User: The target is a helix-turn-helix domain-containing protein from Carnobacterium.

Target sequence: MQQVAEWKTVKEVAAHFKVSTKTIYRWTNDRNNPLPNDRKDSIIRIDLIEADNWFKNKSLAGGKVNK

Starting binder: MSKKEIIKILKELKKITDKEINAMDKIMDEHESVSKKILNILRKLAKKKGSKEAFKEVRKVERIFDKQSEALGRILWKLFDRKYKLEDLLKAQ

Predicted structure:
């Protein structure tokens, strides 16, 4: 299996999920289940593949049906 | 200062921090909305002029808005960091 990171900015991730950049920042700041991110040099970077996996698992959390 | 007084102060600080986070939500949404509107106008003007230099200037403005958005995001990081530290201090009481 080969997995290549697709490092994206908050703006790019917000566009991908069709949410505001504020929403992405709140997801990265969640205490218990943060959107995985790298904050080196005061710049946030997000691996889009990891973000998609995180989003999938978030939608299933708490037993609700993902629609 | 008593344990009771410390807990009250920590709870007040957390309440203020929550208000600041909510205010930042609104500021970030408004900044994004205004930035998109301005960039739409600038892109239409650049398209009408049809030059690479016009589009280059639009991209410069876009980069300024992006840096402003990133700065707001860093403020939001600090607010959440403070909120979680306050929560930890409250747990330790």
């Amino acid at each position: 299996m080969q997995q290549v990171a697709e490092w994206k900015t908050v703006k790019e991730v917000a566009a991908h999920f069709k949410v505001s950049t504020k929403t992405i920042y709140r997801w990265t700041n969640d205490r218990n289940n943060p959107l995985p991110n790298d904050r080196k040099d005061s710049i946030i970077r997000i691996d889009l593949i990891e973000a998609d996996n995180w989003f999938k698992n978030k939608s299933l959390a708490g037993g609700k049906v993902n629609k | 200062m008593s344990k009771k007084e410390i807990i009250k102060i920590l709870k007040e600080l957390k309440k203020i921090t929550d208000k600041e986070i909510n205010a930042m939500d609104k500021i970030m949404d408004e900044h994004e909305s205004v930035s998109k509107k301005i960039l739409n106008i600038l892109r239409k003007l650049a398209k009408k002029k049809g030059s690479k230099e016009a589009f280059k200037e639009v991209r410069k403005v876009e980069r300024i808005f992006d840096k402003q958005s990133e700065a707001l995001g860093r403020i939001l990081w600090k607010l959440f960091d403070r909120k979680y530290k306050l929560e930890d201090l409250l747990k330790a009481q």

All structures and binding effects here are computed predictions, not measurements.

Binder D25 touches target K22 and salt-bridges R26, while binder F80 rests against R26 and N29. Is D25F/F80W likely to make the binder stickier?

Reply: No, it is predicted to be far less sticky. W80 adds contact with target Y25, but F25 keeps only K22. Removing an acid beside two basic residues may hurt, though either mutation could be responsible.

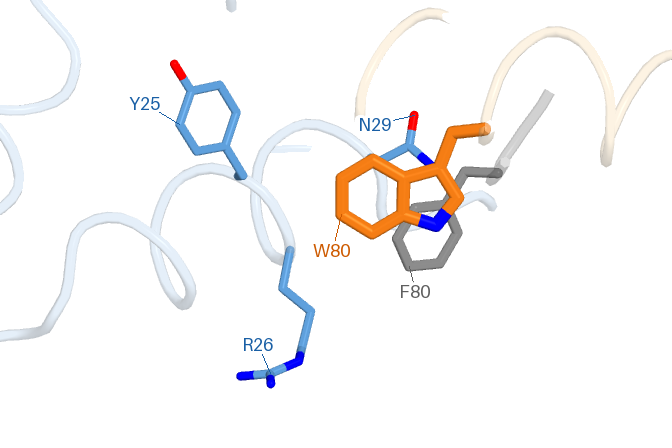
F80W beside target Y25, R26 and N29, with the old side chain gray, the new one orange and target residues blue. Here and below, any dashes link polar atoms that lie close in one sampled model; the description keeps to bonds found in a majority of the models.

User: Binder D29 salt-bridges target K22. Would D29W/F80T, which also changes the ring against target R26 and N29, bind weaker or stronger?

Reply: Weaker, the predictions say. W29 finds no stable partner and T80 retains only target N29. New hydrogen bonds to target T28 and N29 apparently cannot offset the lost charge pair and packing.

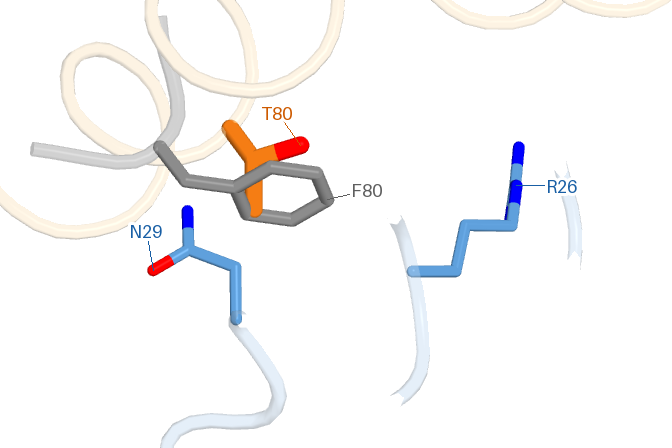
F80T beside target R26 and N29.

User: Binder E32 touches target S20 and hydrogen-bonds to T21's backbone and side chain; binder E70 grazes target Y25. Could E32L/E70F give a tighter hold?

Reply: No, a far looser predicted hold. The binder cannot be placed confidently, so there are no reliable contacts to explain it.

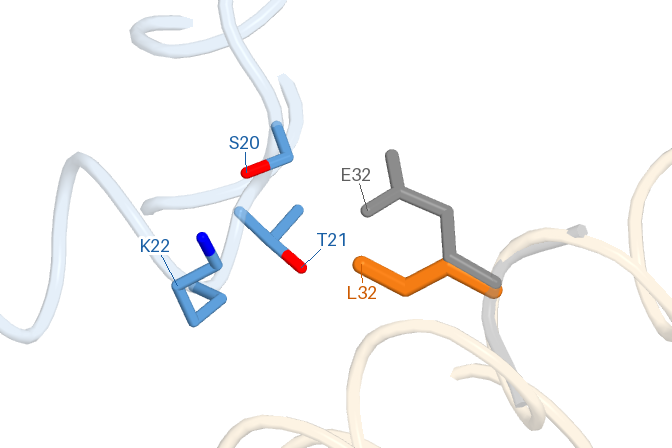
E32L, overlaid on the earlier pose, with target S20, T21 and K22.

User: Does the binder do better with E32S/E70L, at those same positions?

Reply: No, it is predicted to bind worse. L70 still only grazes target Y25, and S32 makes no lasting contact. Serine is probably too short to replace glutamate's hydrogen bonds.

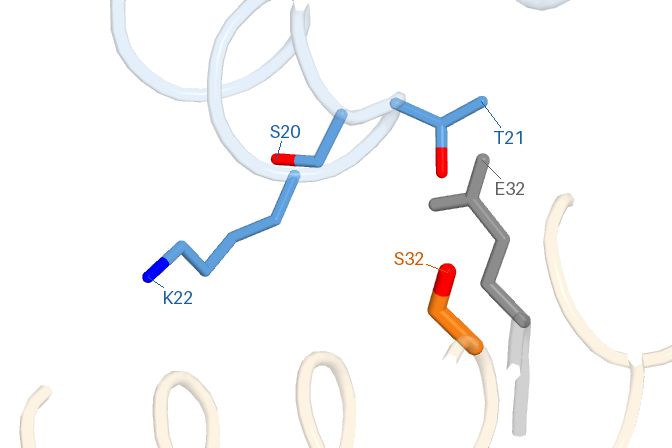
E32S with target S20, T21 and K22.

User: Binder G73, in helix 2, skims target Y25. How does G73M rank against the running best?

Reply: The running best is predicted to bind far more strongly. M73 presses on target Y25, but binder E32 loses both hydrogen bonds to target T21. The added bulk may push the partners out of alignment.

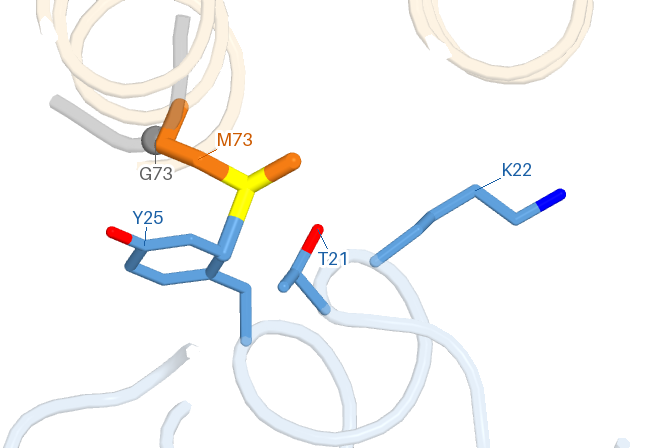
G73M with target T21, K22 and Y25.

User: Is E70F alone, replacing the glutamate that grazes target Y25, likely to be stickier?

Reply: No, it is expected to be less sticky. F70 reaches target S42 and I43, while binder R74 loses S42, so the ring may displace a useful contact.

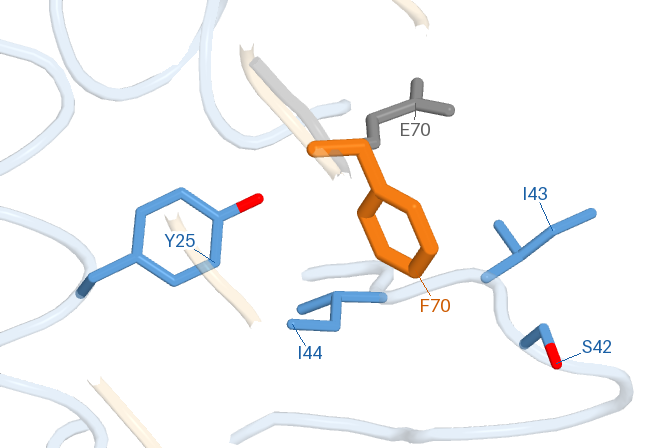
E70F with target Y25, S42, I43 and I44.

User: Binder W77 lies against target R39 and S42. Would W77F bind weaker or stronger?

Reply: Probably neither; the predictions are roughly equal. F77 keeps target R39 but not S42, suggesting that the larger ring is dispensable.

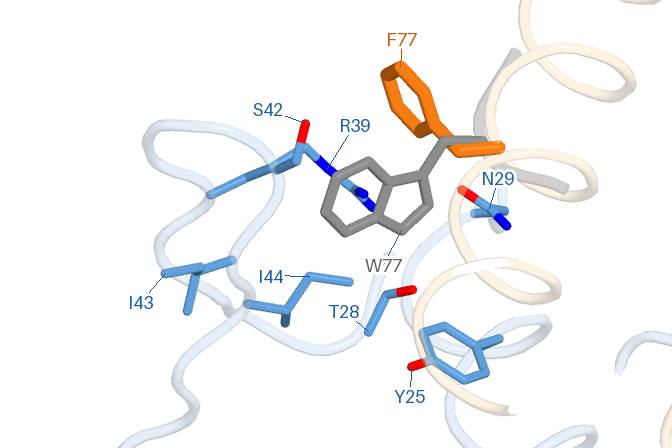
W77F with target Y25, T28, N29, R39, S42, I43 and I44.

User: Could E32F, replacing the hydrogen-bond partner of target T21, tighten the hold?

Reply: No, the modelled hold is looser. F32 settles on nothing, and its ring cannot make glutamate's hydrogen bonds, which likely explains the loss.

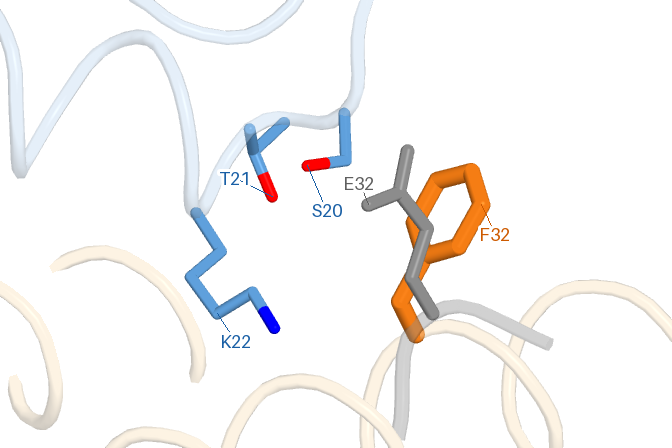
E32F with target S20, T21 and K22.

User: Binder L76 only brushes target Y25, R26 and N29. Is binding better with L76Y?

Reply: Yes, predicted binding is better, and this mutant becomes the running best. Y76 nestles against target Y25 and R26 and hydrogen-bonds to R26. The longer, polar-tipped ring probably fills space that leucine leaves open.

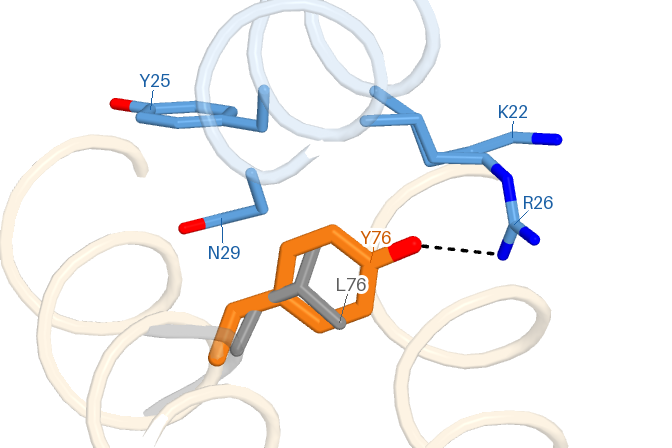
L76Y with target K22, Y25, R26 and N29.

User: With L76Y kept, binder D25 and D29 salt-bridge target R26 and K22, respectively. Which binds more strongly, D25Y/D29Y or the running best?

Reply: The running best, by a wide predicted margin. The mutant has no reliable docking arrangement. Stripping two acids from helix 1, opposite a basic patch, is a plausible cause.

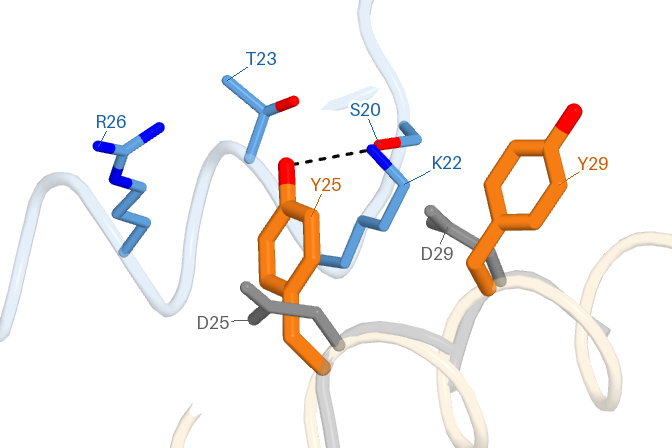
D25Y/D29Y with target S20, K22, T23 and R26.

User: Binder D66 pairs with target K11, as binder D25 does with target R26. Is D25N/D66H likely to be stickier?

Reply: No, far less sticky in the predictions. N25 touches target K22 and H66 touches K11, but both salt bridges vanish, as does binder E32's grip on target T21. Lost charge pairing may be the cause, though neither mutation is isolated.

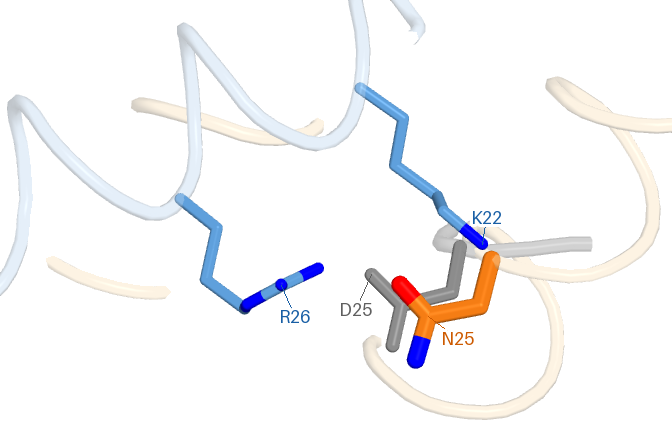
D25N with target K22 and R26.

User: Binder S69 lightly touches target T21 and Y25, one turn from D66's bridge to target K11. Would D66P/S69P bind weaker or stronger?

Reply: Much weaker, as computed, with no dependable placement on the target. Two prolines probably disrupt helix 2, besides removing an acid.

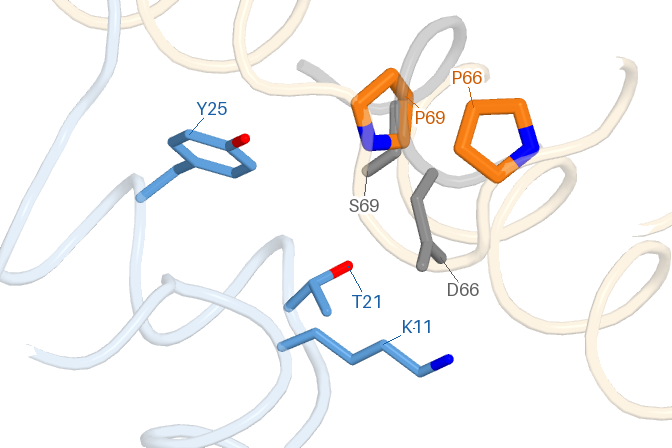
D66P/S69P, overlaid on the earlier pose, with target K11, T21 and Y25.

User: Could E32H/G73M, changing the glutamate on target T21 and the glycine near target Y25, give a tighter hold?

Reply: No, a far looser hold is predicted, and the binding geometry is uncertain. This fits the earlier losses from changing either position alone.

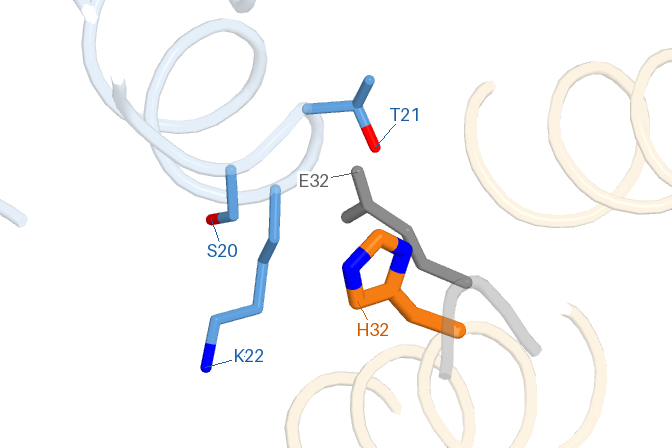
E32H with target S20, T21 and K22.

User: Binder W77 now contacts target R39, S42, I43 and I44; binder D25 touches target K22 and bridges to R26. Is binding better with D25E/W77S?

Reply: Yes, it is predicted to be better, and both mutations join L76Y in the running best. S77 hydrogen-bonds to target N29 and R39. E25 touches target K22 without the R26 bridge, and binder R74 and Y76 each lose a hydrogen bond. Serine may suit these polar neighbours, but neither mutation can take sole credit.

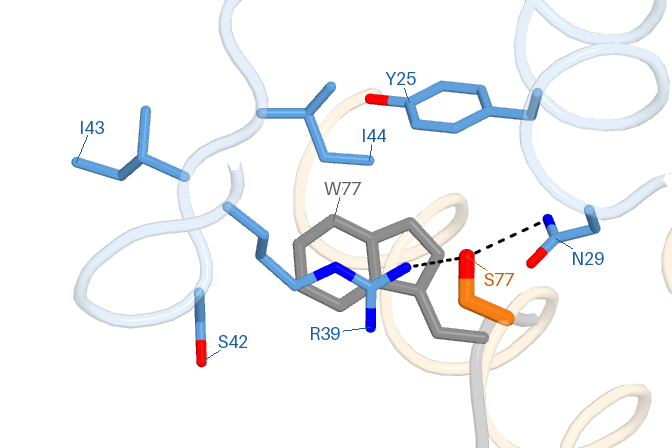
W77S with target Y25, N29, R39, S42, I43 and I44.

User: Binder Y76 sits against target Y25 and R26. How does Y76W rank against the running best?

Reply: The running best is predicted to be far stronger. W76 also reaches target K22, and new salt bridges form elsewhere, yet binder E32 loses its hydrogen bonds to target T21. The bigger ring may shift the binder off that anchor.

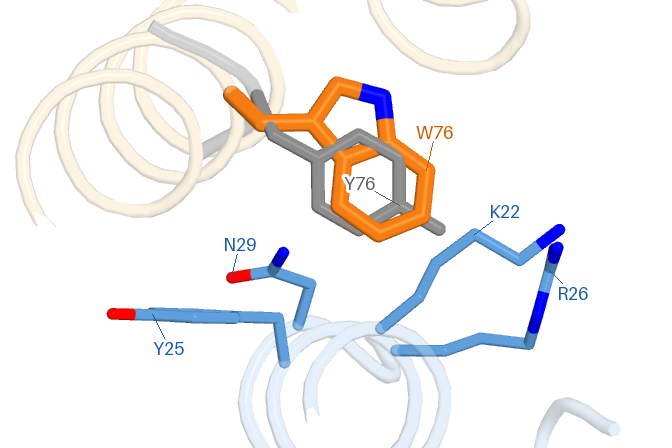
Y76W with target K22, Y25, R26 and N29.

User: Is S69T, at the serine skimming target T21 and Y25, likely to be stickier?

Reply: No, predicted binding is essentially unchanged. T69 leans on target T21, but the extra methyl seems to add little and is not kept.

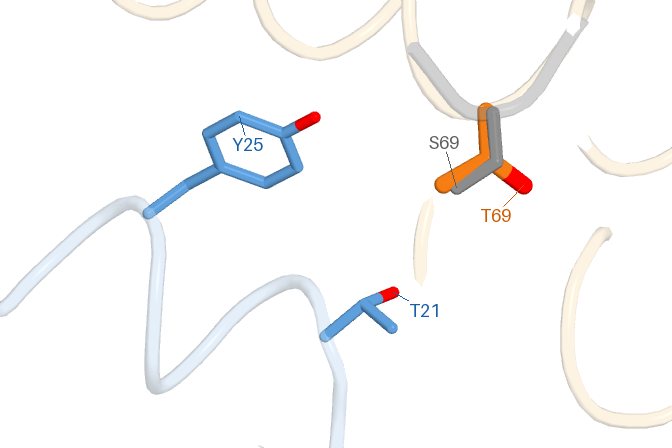
S69T with target T21 and Y25.

User: Would S69E/S77Y, changing that serine and the one bonded to target N29 and R39, bind weaker or stronger?

Reply: Neither, by prediction, so the running best stays. E69 contacts target T21 and hydrogen-bonds to Y25, while Y77 trades serine's hydrogen bonds for packing against target R39. Gains and losses may cancel.

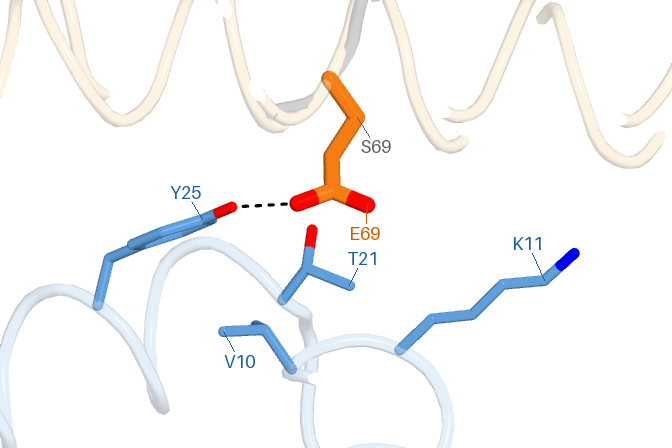
S69E with target V10, K11, T21 and Y25.

User: Binder M28 rests on target K22 and Y25, and binder E62 salt-bridges target K11. Could M28Y/E62Q tighten the hold?

Reply: No, the computed hold is far looser. Y28 hydrogen-bonds to target T21 but leaves Y25, Q62 scarcely reaches target K11, and binder E32 loses its bond to T21's backbone. Crowding and lost charge could both contribute.

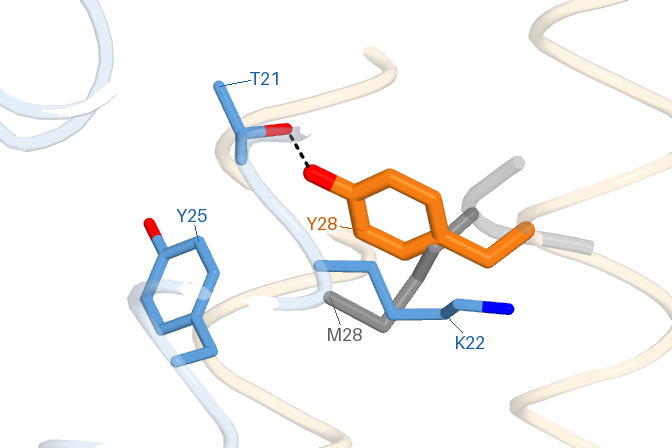
M28Y with target T21, K22 and Y25.

User: Which design is best overall, and what does this target want?

Reply: D25E/L76Y/W77S, which has a confidently modelled interface and is predicted to bind far better than the start: MSKKEIIKILKELKKITDKEINAMEKIMDEHESVSKKILNILRKLAKKKGSKEAFKEVRKVERIFDKQSEALGRIYSKLFDRKYKLEDLLKAQ

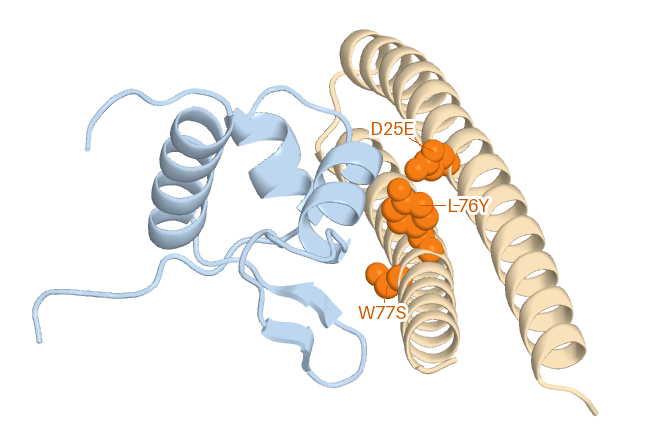
The final complex, with the target pale blue, the binder pale orange and mutated side chains as orange spheres.

The predictions favor glutamate at binder position 32, hydrogen-bonded to target T21; every mutant that replaces it or breaks those bonds fares worse. They also favor acids facing the target's basic residues: binder 25 and 29 near K22, and 62 and 66 near K11, although that evidence comes from paired mutations.

Around target Y25, the favored binder residues are methionine at 28, glycine at 73 and tyrosine at 76, which outperforms both leucine and tryptophan. Positions 69 and 77 are more tolerant, with a hydrogen-bonding serine at 77 in the best design. Binder F80 covers target N29, while binder Y84, E87 and D88, all untested, engage target R31.

The predictions argue against removing the interface acids, putting prolines in helix 2, or adding phenylalanine at 70, methionine at 73 or tryptophan at 76, where new contacts come at the expense of existing ones.